User: What surface of the target does this nanobody cover?

Model: It covers a face built from strands and their neighbouring loops on a DUF4251 domain-containing protein from Chitinophaga. Aromatic and charged side chains lie close together there.

User: The target sequence is: MKQLLLTTLMGVFSLTTLAQQKTNLAKLQFDELAAKVLQGITGVRQGKLYDLPNMLSYGIDNKGVLLFDRYAPPHVELLAYNEKVAGFGFRIMSYAFQQEIKDYLEDHYALKLADSSRWGKQYTYADSQVTINFQAVPETDFKQGRSGYLDIKTSTLTKAIAVQEEKYKKVHR

The starting nanobody is: QVQLQESGGGLVQAGGSLRLSCAASGNITLINYMGWYRQAPGKEREFVAAIYLFGITDYADSVKGRFTISRDNAKNTVYLQMNSLKPEDTAVYYCASGNGKYWGQGTQVTVSS

Predicted complex (target, then binder):
């Protein structure tokens, strides 16, 4: 028991040290390697979201190690382009966190209200480096199982997606 | 500027399945969401499911575990797979984009006991 416990603690300490690293996505620099952001994270499923060369998507069952400001989304989608982080997105699971994220974004970006209806509000931001899409839903809708939504992506990825969309229009008219 | 066309509705027995499709044309962008709403007779239109950029999905509590939304970005088409259908799922189902700015004409789903 003691010897097994000490051996387990040595192995667990090593793994626990890596798994306890936290990353604040709100402060992430997009020249960061995706492998560095994913280091020590379990529950990652690799895939492709767009038919773009050198792009991979990572679906992450987040166990509190990825944050946006003070919020830990239960699931994060991370996009990598040329092995570097190019975007991320997640659902916002409470009205309180939706308001906190809205306040954070307004403190750091000149958000524009792009669309509004009884089903929610879409806020956007774009500059030479990033684009932001923030979807806010009414407080009462959280009781119905709806969530807020945030994504942030590089302008490089945004342009690559737009080029792919233009190819689709030419082929399908 | 956006046209949405639903298909796949019909009559089905309780416990059965249907797959709805919504084809979009016009200036749909990848930052916009696409979703399904439904309206039963005498009730207000209610949210069913949405799919966002990066393939992230959101569901009303009443359909979680039974309905699955998916998207074919190459075809600008969204699907709603409806399993384990119940009589209370009977409604006109609407596809929407632009946070409720653009709507299809709806497709009837009727679930008989």
């Amino acid at each position: 028991m003691k010897q097994l416990l000490l051996t387990t603690l040595m192995g667990v300490f090593s793994l626990t040290t890596l798994a306890q690293q936290k990353t604040n996505l709100a402060k992430l620099q997009f020249d960061e390697l995706a492998a560095k952001v994913l280091q020590g994270i379990t529950g990652v499923r690799q895939g492709k979201l767009y038919d773009l060369p050198n792009m991979l998507s990572y679906g992450i069952d987040n166990k509190g190690v990825l944050l946006f400001d003070r919020y830990a989304p239960p699931h994060v989608e991370l996009l990598a382009y040329n092995e570097k982080v190019a975007g991320f997105g997640f659902r916002i699971m409470s009205y309180a966190f939706q308001q906190e994220i809205k306040d954070y974004l307004e403190d750091h970006y000149a958000l524009k209200l792009a669309d509004s209806s009884r089903w929610g509000k879409q806020y956007t931001y774009a500059d030479s480096q990033v684009t932001i899409n923030f979807q806010a839903v009414p407080e009462t809708d959280f009781k119905q199982g709806r969530s807020g939504y945030l994504d942030i992506k590089t302008s490089t990825l945004t342009k690559a997606i737009a080029v792919q969309e233009e190819k689709y229009k030419k082929v399908h008219r | 500027q956006v046209q949405l066309q639903e298909s796949g509705g019909g009559l089905v027995q309780a416990g059965g399945s249907l797959r709805l499709s919504c084809a979009a044309s016009g200036n749909i962008t990848l930052i916009n969401y696409m979703g399904w709403y439904r309206q039963a007779p005498g009730k207000e239109r209610e949210f069913v499911a949405a799919i966002y950029l990066f393939g992230i999905t959101d569901y009303a509590d009443s359909v979680k575990g039974r309905f699955t939304i998916s998207r074919d970005n190459a075809k600008n088409t969204v699907y709603l797979q409806m399993n384990s259908l119940k009589p209370e799922d009977t409604a006109v189902y609407y596809c929407a984009s632009g946070n409720g700015k653009y709507w299809g004409q709806g497709t009837q789903v009727t679930v008989s006991s």

How should I read the results?

Model: Structures and outcomes alike are computed rather than measured, so every verdict on binding is a prediction from a modelled interface. Numbering runs sequentially along each chain, without an antibody scheme. Edits always refer to the binder, and each step is compared with the best design so far.

User: Does Y59L, in CDR2, improve affinity?

Model: No, predicted affinity drops. The tyrosine brushes target Q144, G145 and R146, while leucine reaches only G145. Binder D58 also stops packing against target S147, so the ring may help seat this stretch against the target's loop.

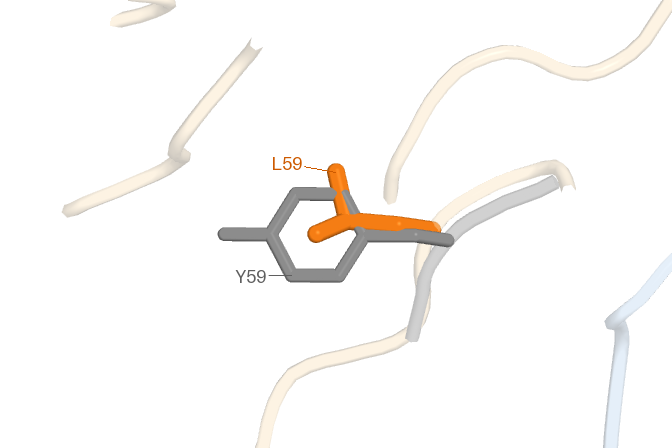
Y59L, with no target residue close enough to draw; close-ups show old side chains in gray, new ones in orange and target residues in blue. The close-ups each come from a single predicted structure, whose polar contacts are dashed; the text follows the consensus of the predictions, so the two can differ.

User: Does Y52M with I56Y, both in CDR2, gain or lose affinity?

Model: It loses a great deal of predicted affinity. Y52 rests on target Q135 and Y149, and I56 lies across E77, G89, F90, R91 and Y149. The variant has no reliable pose, so neither edit can be singled out.

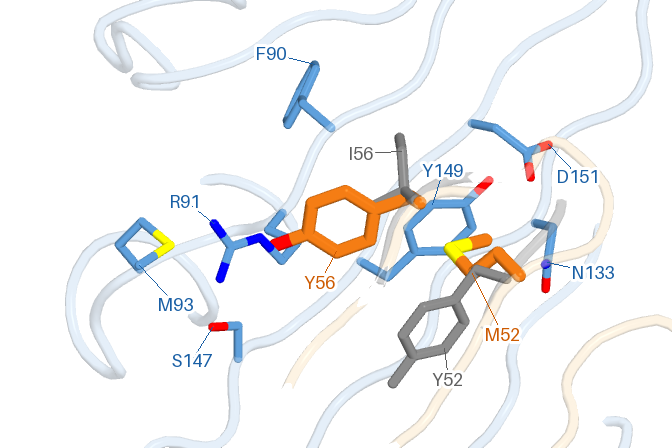
Y52M and I56Y laid onto the earlier pose, near target F90, R91 and Y149.

User: Up, down or flat: how does T57D affect binding?

Model: Sharply down, in the prediction. This CDR2 threonine only grazes target R91. Aspartate might seem a natural partner for arginine, but no dependable pose emerges, and the old contact is too light to explain why.

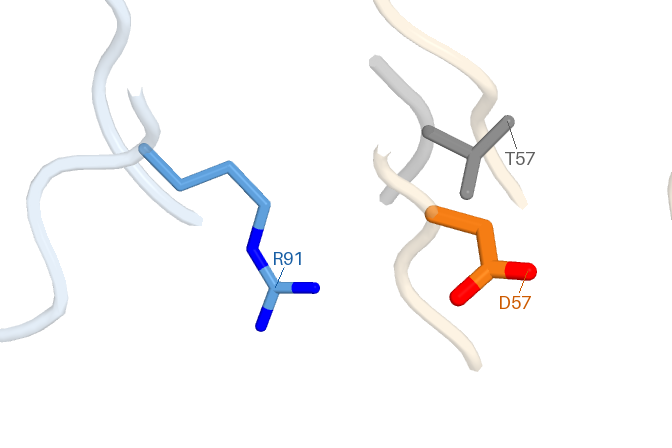
T57D beside target R91.

User: Does F54H favour binding or disfavour it?

Model: It is predicted to disfavour it strongly. F54, in CDR2, nestles among target L49, E77, L79, F88, G89, D151 and K153. With histidine the binder finds no convincing placement. A smaller, more polar ring probably suits those leucines and that phenylalanine poorly.

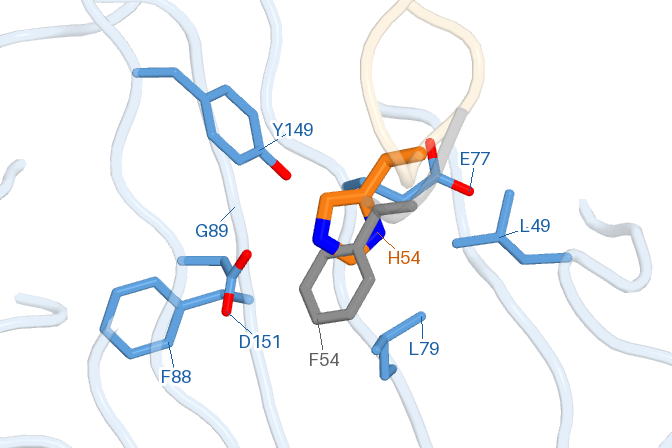
F54H among target L49, L79, F88 and D151.

User: Would I28V, in CDR1, improve affinity?

Model: Yes, predicted affinity improves, and the edit is kept. Isoleucine has no stable contact, whereas valine skims E165 and K169 on a target helix, and binder L53 gains packing on target Y50. The shorter side chain may let the loops settle differently, though these contacts explain little.

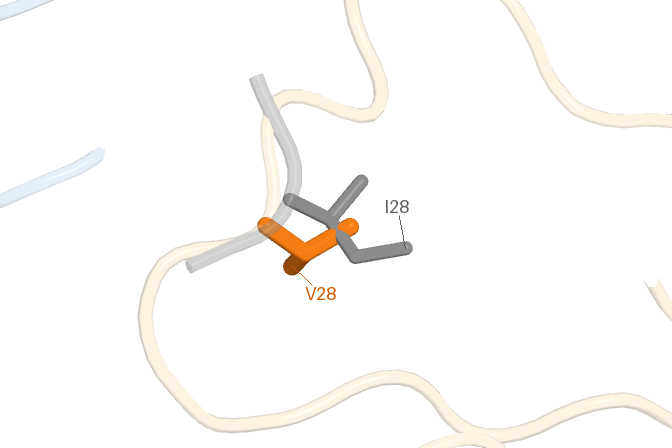
I28V, with no target residue close enough to draw.

User: Is affinity gained or lost with N32F and L53S?

Model: It is gained in the model, and both edits carry forward. In CDR1, N32 hardly reaches target Q122 and N133, while phenylalanine packs against N133. Position 53 trades packing on target Y50, K153 and I161 for a backbone hydrogen bond to Y50 and a hydrogen bond to D151. The ring may add useful surface, and serine suits an acidic neighbour, but their shares are unknown.

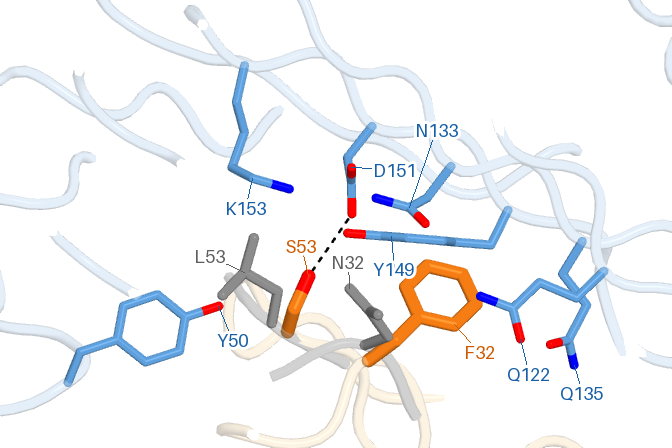
N32F and L53S near target Y50, N133 and D151.

User: Which way does binding move with L30W and S53W?

Model: Far down, by prediction. L30, in CDR1, only brushes target E165, while S53 bonds to Y50 and D151. The variant cannot be placed with confidence. Tryptophan may be too bulky at 53, although L30W could also be responsible.

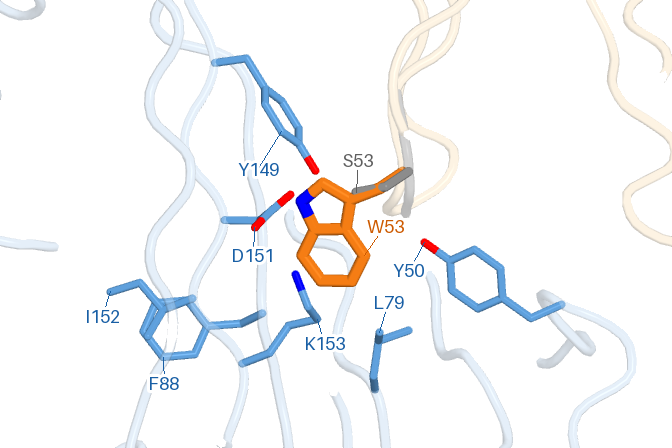
S53W laid onto the earlier pose, near target Y50, D151 and K153.

User: Do T29N and I56N favour binding?

Model: They disfavour it in the model. Position 29 in CDR1 stays marginal, near target E165. Asparagine at 56 keeps target R91 and Y149 but gives up E77 and G89, and binder D61 leaves target Q144. A polar amide may cover these strands less well than isoleucine.

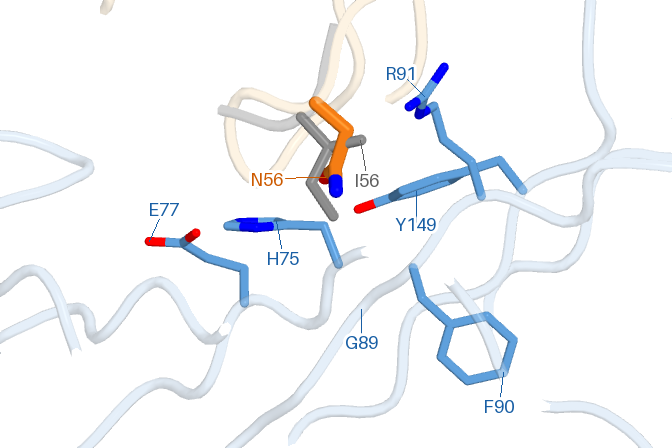
I56N near target E77, G89, R91 and Y149.

User: Is affinity improved by Y52T with I56F?

Model: Yes, computed affinity rises, and both join the best design so far. Threonine keeps target Y149 but gives up the tyrosine's packing and hydrogen bond with Q135. Phenylalanine retains the isoleucine's partners and adds target H75 and F90. Binder F32 gains target F134, while S53 loses its bond to D151. Shrinking 52 may make room for a flat ring at 56, but neither edit is tested alone.

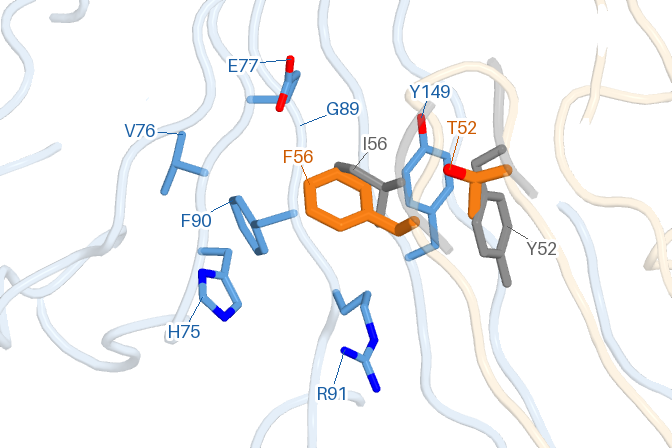
Y52T and I56F near target H75, F90, R91 and Y149.

User: Does the variant with T29S and N99L gain or lose affinity?

Model: It loses predicted affinity. Neither residue at 29 holds a contact. In CDR3, N99 packs against target D115 and hydrogen-bonds to S117 and Q122. Leucine keeps a backbone bond to S117 and finds new packing, but loses D115 and the Q122 bond. This polar patch probably suits an amide better.

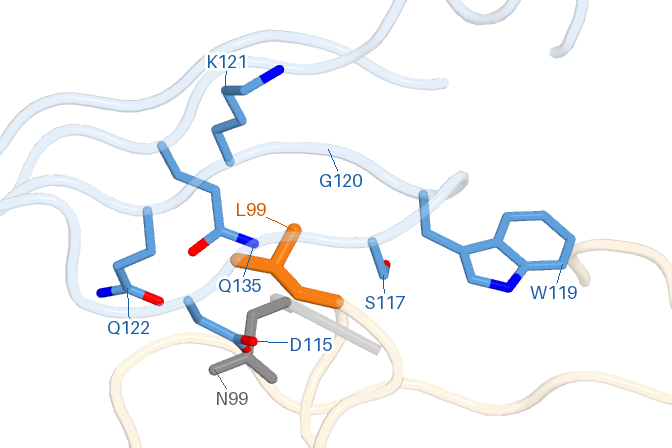
N99L near target D115, S117 and Q122.

User: Up, down or flat for F54L with G100P?

Model: Down, as modelled. Leucine retains target L49, L79 and D151 but loses E77, F88, G89, Y149 and K153. Proline in CDR3 turns glycine's faint contacts into a backbone bond to target S117 and packing on W119, though binder R45 leaves W119. Together with F54H, this suggests that 54 needs both size and hydrophobicity.

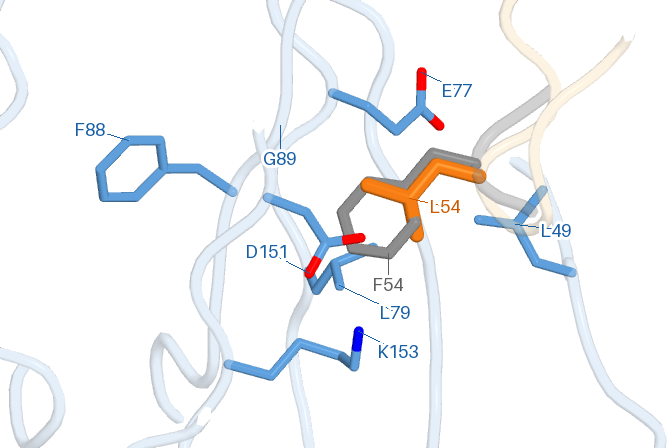
F54L among target L49, E77, L79 and F88.

User: Is binding favoured or disfavoured by F56L with Y59L?

Model: Disfavoured, the prediction says. Leucine at 56 keeps target G89, F90 and Y149 but loses H75, E77 and R91. Position 59 grazes target Q144 and G145 either way. Reduced coverage at 56 may matter, but Y59L is unfavourable alone in the earlier step.

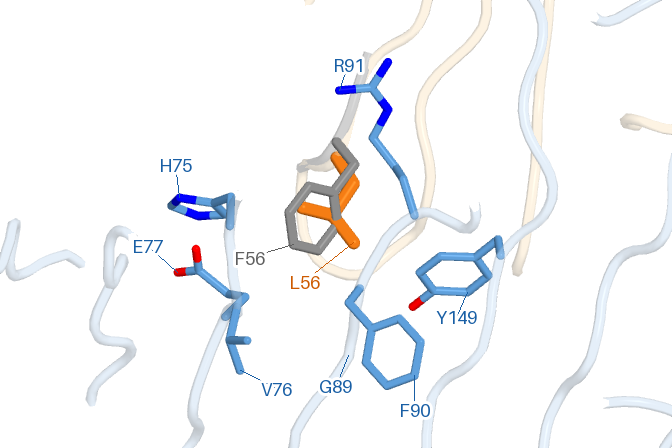
F56L near target H75, E77, F90 and R91.

User: Does going back with V28I improve affinity?

Model: No, expected affinity falls. Isoleucine packs against target E165, which valine merely skims, and binder N99 gains target K121. The added contacts do not explain the drop, but the result agrees with the earlier preference for valine.

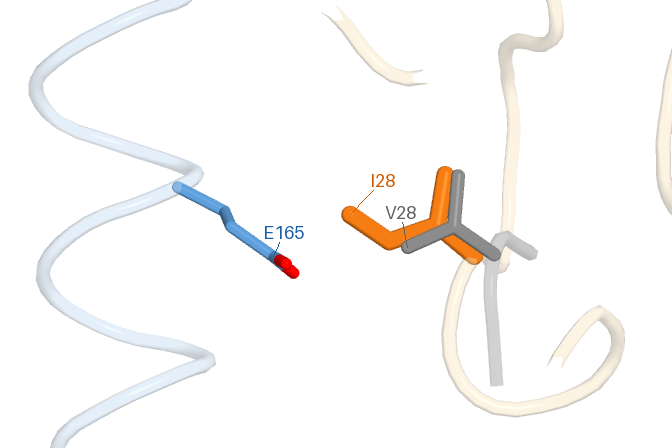
V28I beside target E165.

User: Do Y33E and F56W gain affinity or lose it?

Model: They lose it by a large predicted margin. Y33, in CDR1, packs against target Q135 and R146 and hydrogen-bonds to R146; glutamate offers only a salt bridge to R146. Tryptophan keeps target H75, E77 and R91 but loses G89, F90 and Y149. The salt bridge may be poor compensation for a ring, and tryptophan may be too large to lie flat.

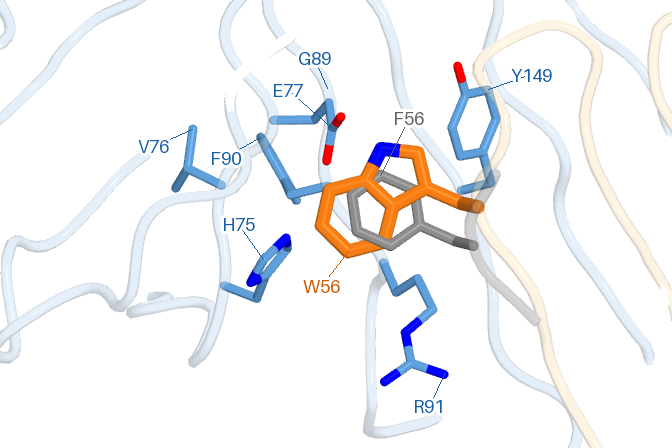
F56W near target H75, E77, R91 and Y149.

User: How does binding respond to F56I with G98N?

Model: It goes down in the model. Isoleucine loses target H75 and F90. In CDR3, glycine's backbone bond to target Q135 gives way to a faint asparagine contact with D115, and binder Y33 loses its bond to target R146. Either the missing ring or the added side chain could be responsible.

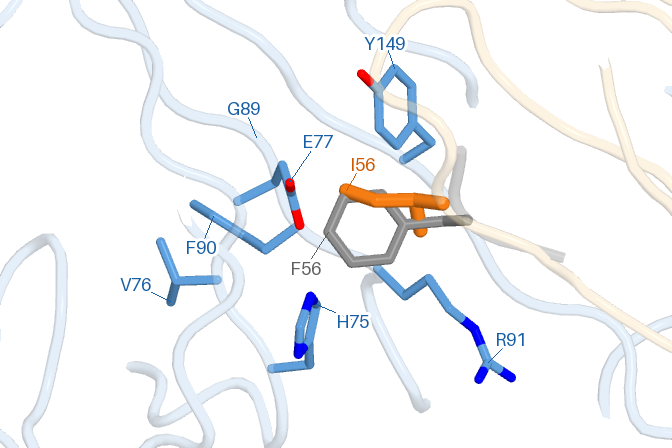
F56I near target H75, G89, F90 and Y149.

User: Which design is best overall?

Model: The one carrying I28V, N32F, Y52T, L53S and I56F. It is predicted to bind far better than the start, with a confidently modelled interface.

Its sequence is: QVQLQESGGGLVQAGGSLRLSCAASGNVTLIFYMGWYRQAPGKEREFVAAITSFGFTDYADSVKGRFTISRDNAKNTVYLQMNSLKPEDTAVYYCASGNGKYWGQGTQVTVSS

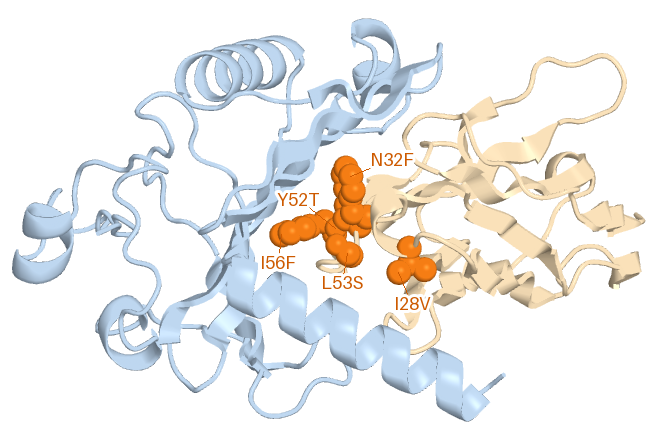
The final complex, with the target pale blue, the binder pale orange and side chains that differ from the start as orange spheres.

User: What does this target want from a binder?

Model: The predictions favour phenylalanines spread over its strands: binder F54 against target L49, L79 and F88, F56 across H75, G89, F90 and R91, and F32 over N133, F134 and Q135. Target Y149 touches each ring. Small residues at binder 52 and 53 accompany them, and valine is preferred to isoleucine at 28.

Around that core, the favoured design keeps polar partners: binder D58 for target R91 and S147, Y33 for R146, the G98 backbone for Q135, and N99 for S117 and Q122. Its framework residues Y37, R45 and W103 cover target W119.

The predictions argue against histidine at 54, aspartate at 57 and leucine at 59. On evidence from paired edits only, they also discourage shrinking 54, replacing phenylalanine at 56, tryptophan at 53, and giving up Y33 or N99 for a salt bridge or extra packing.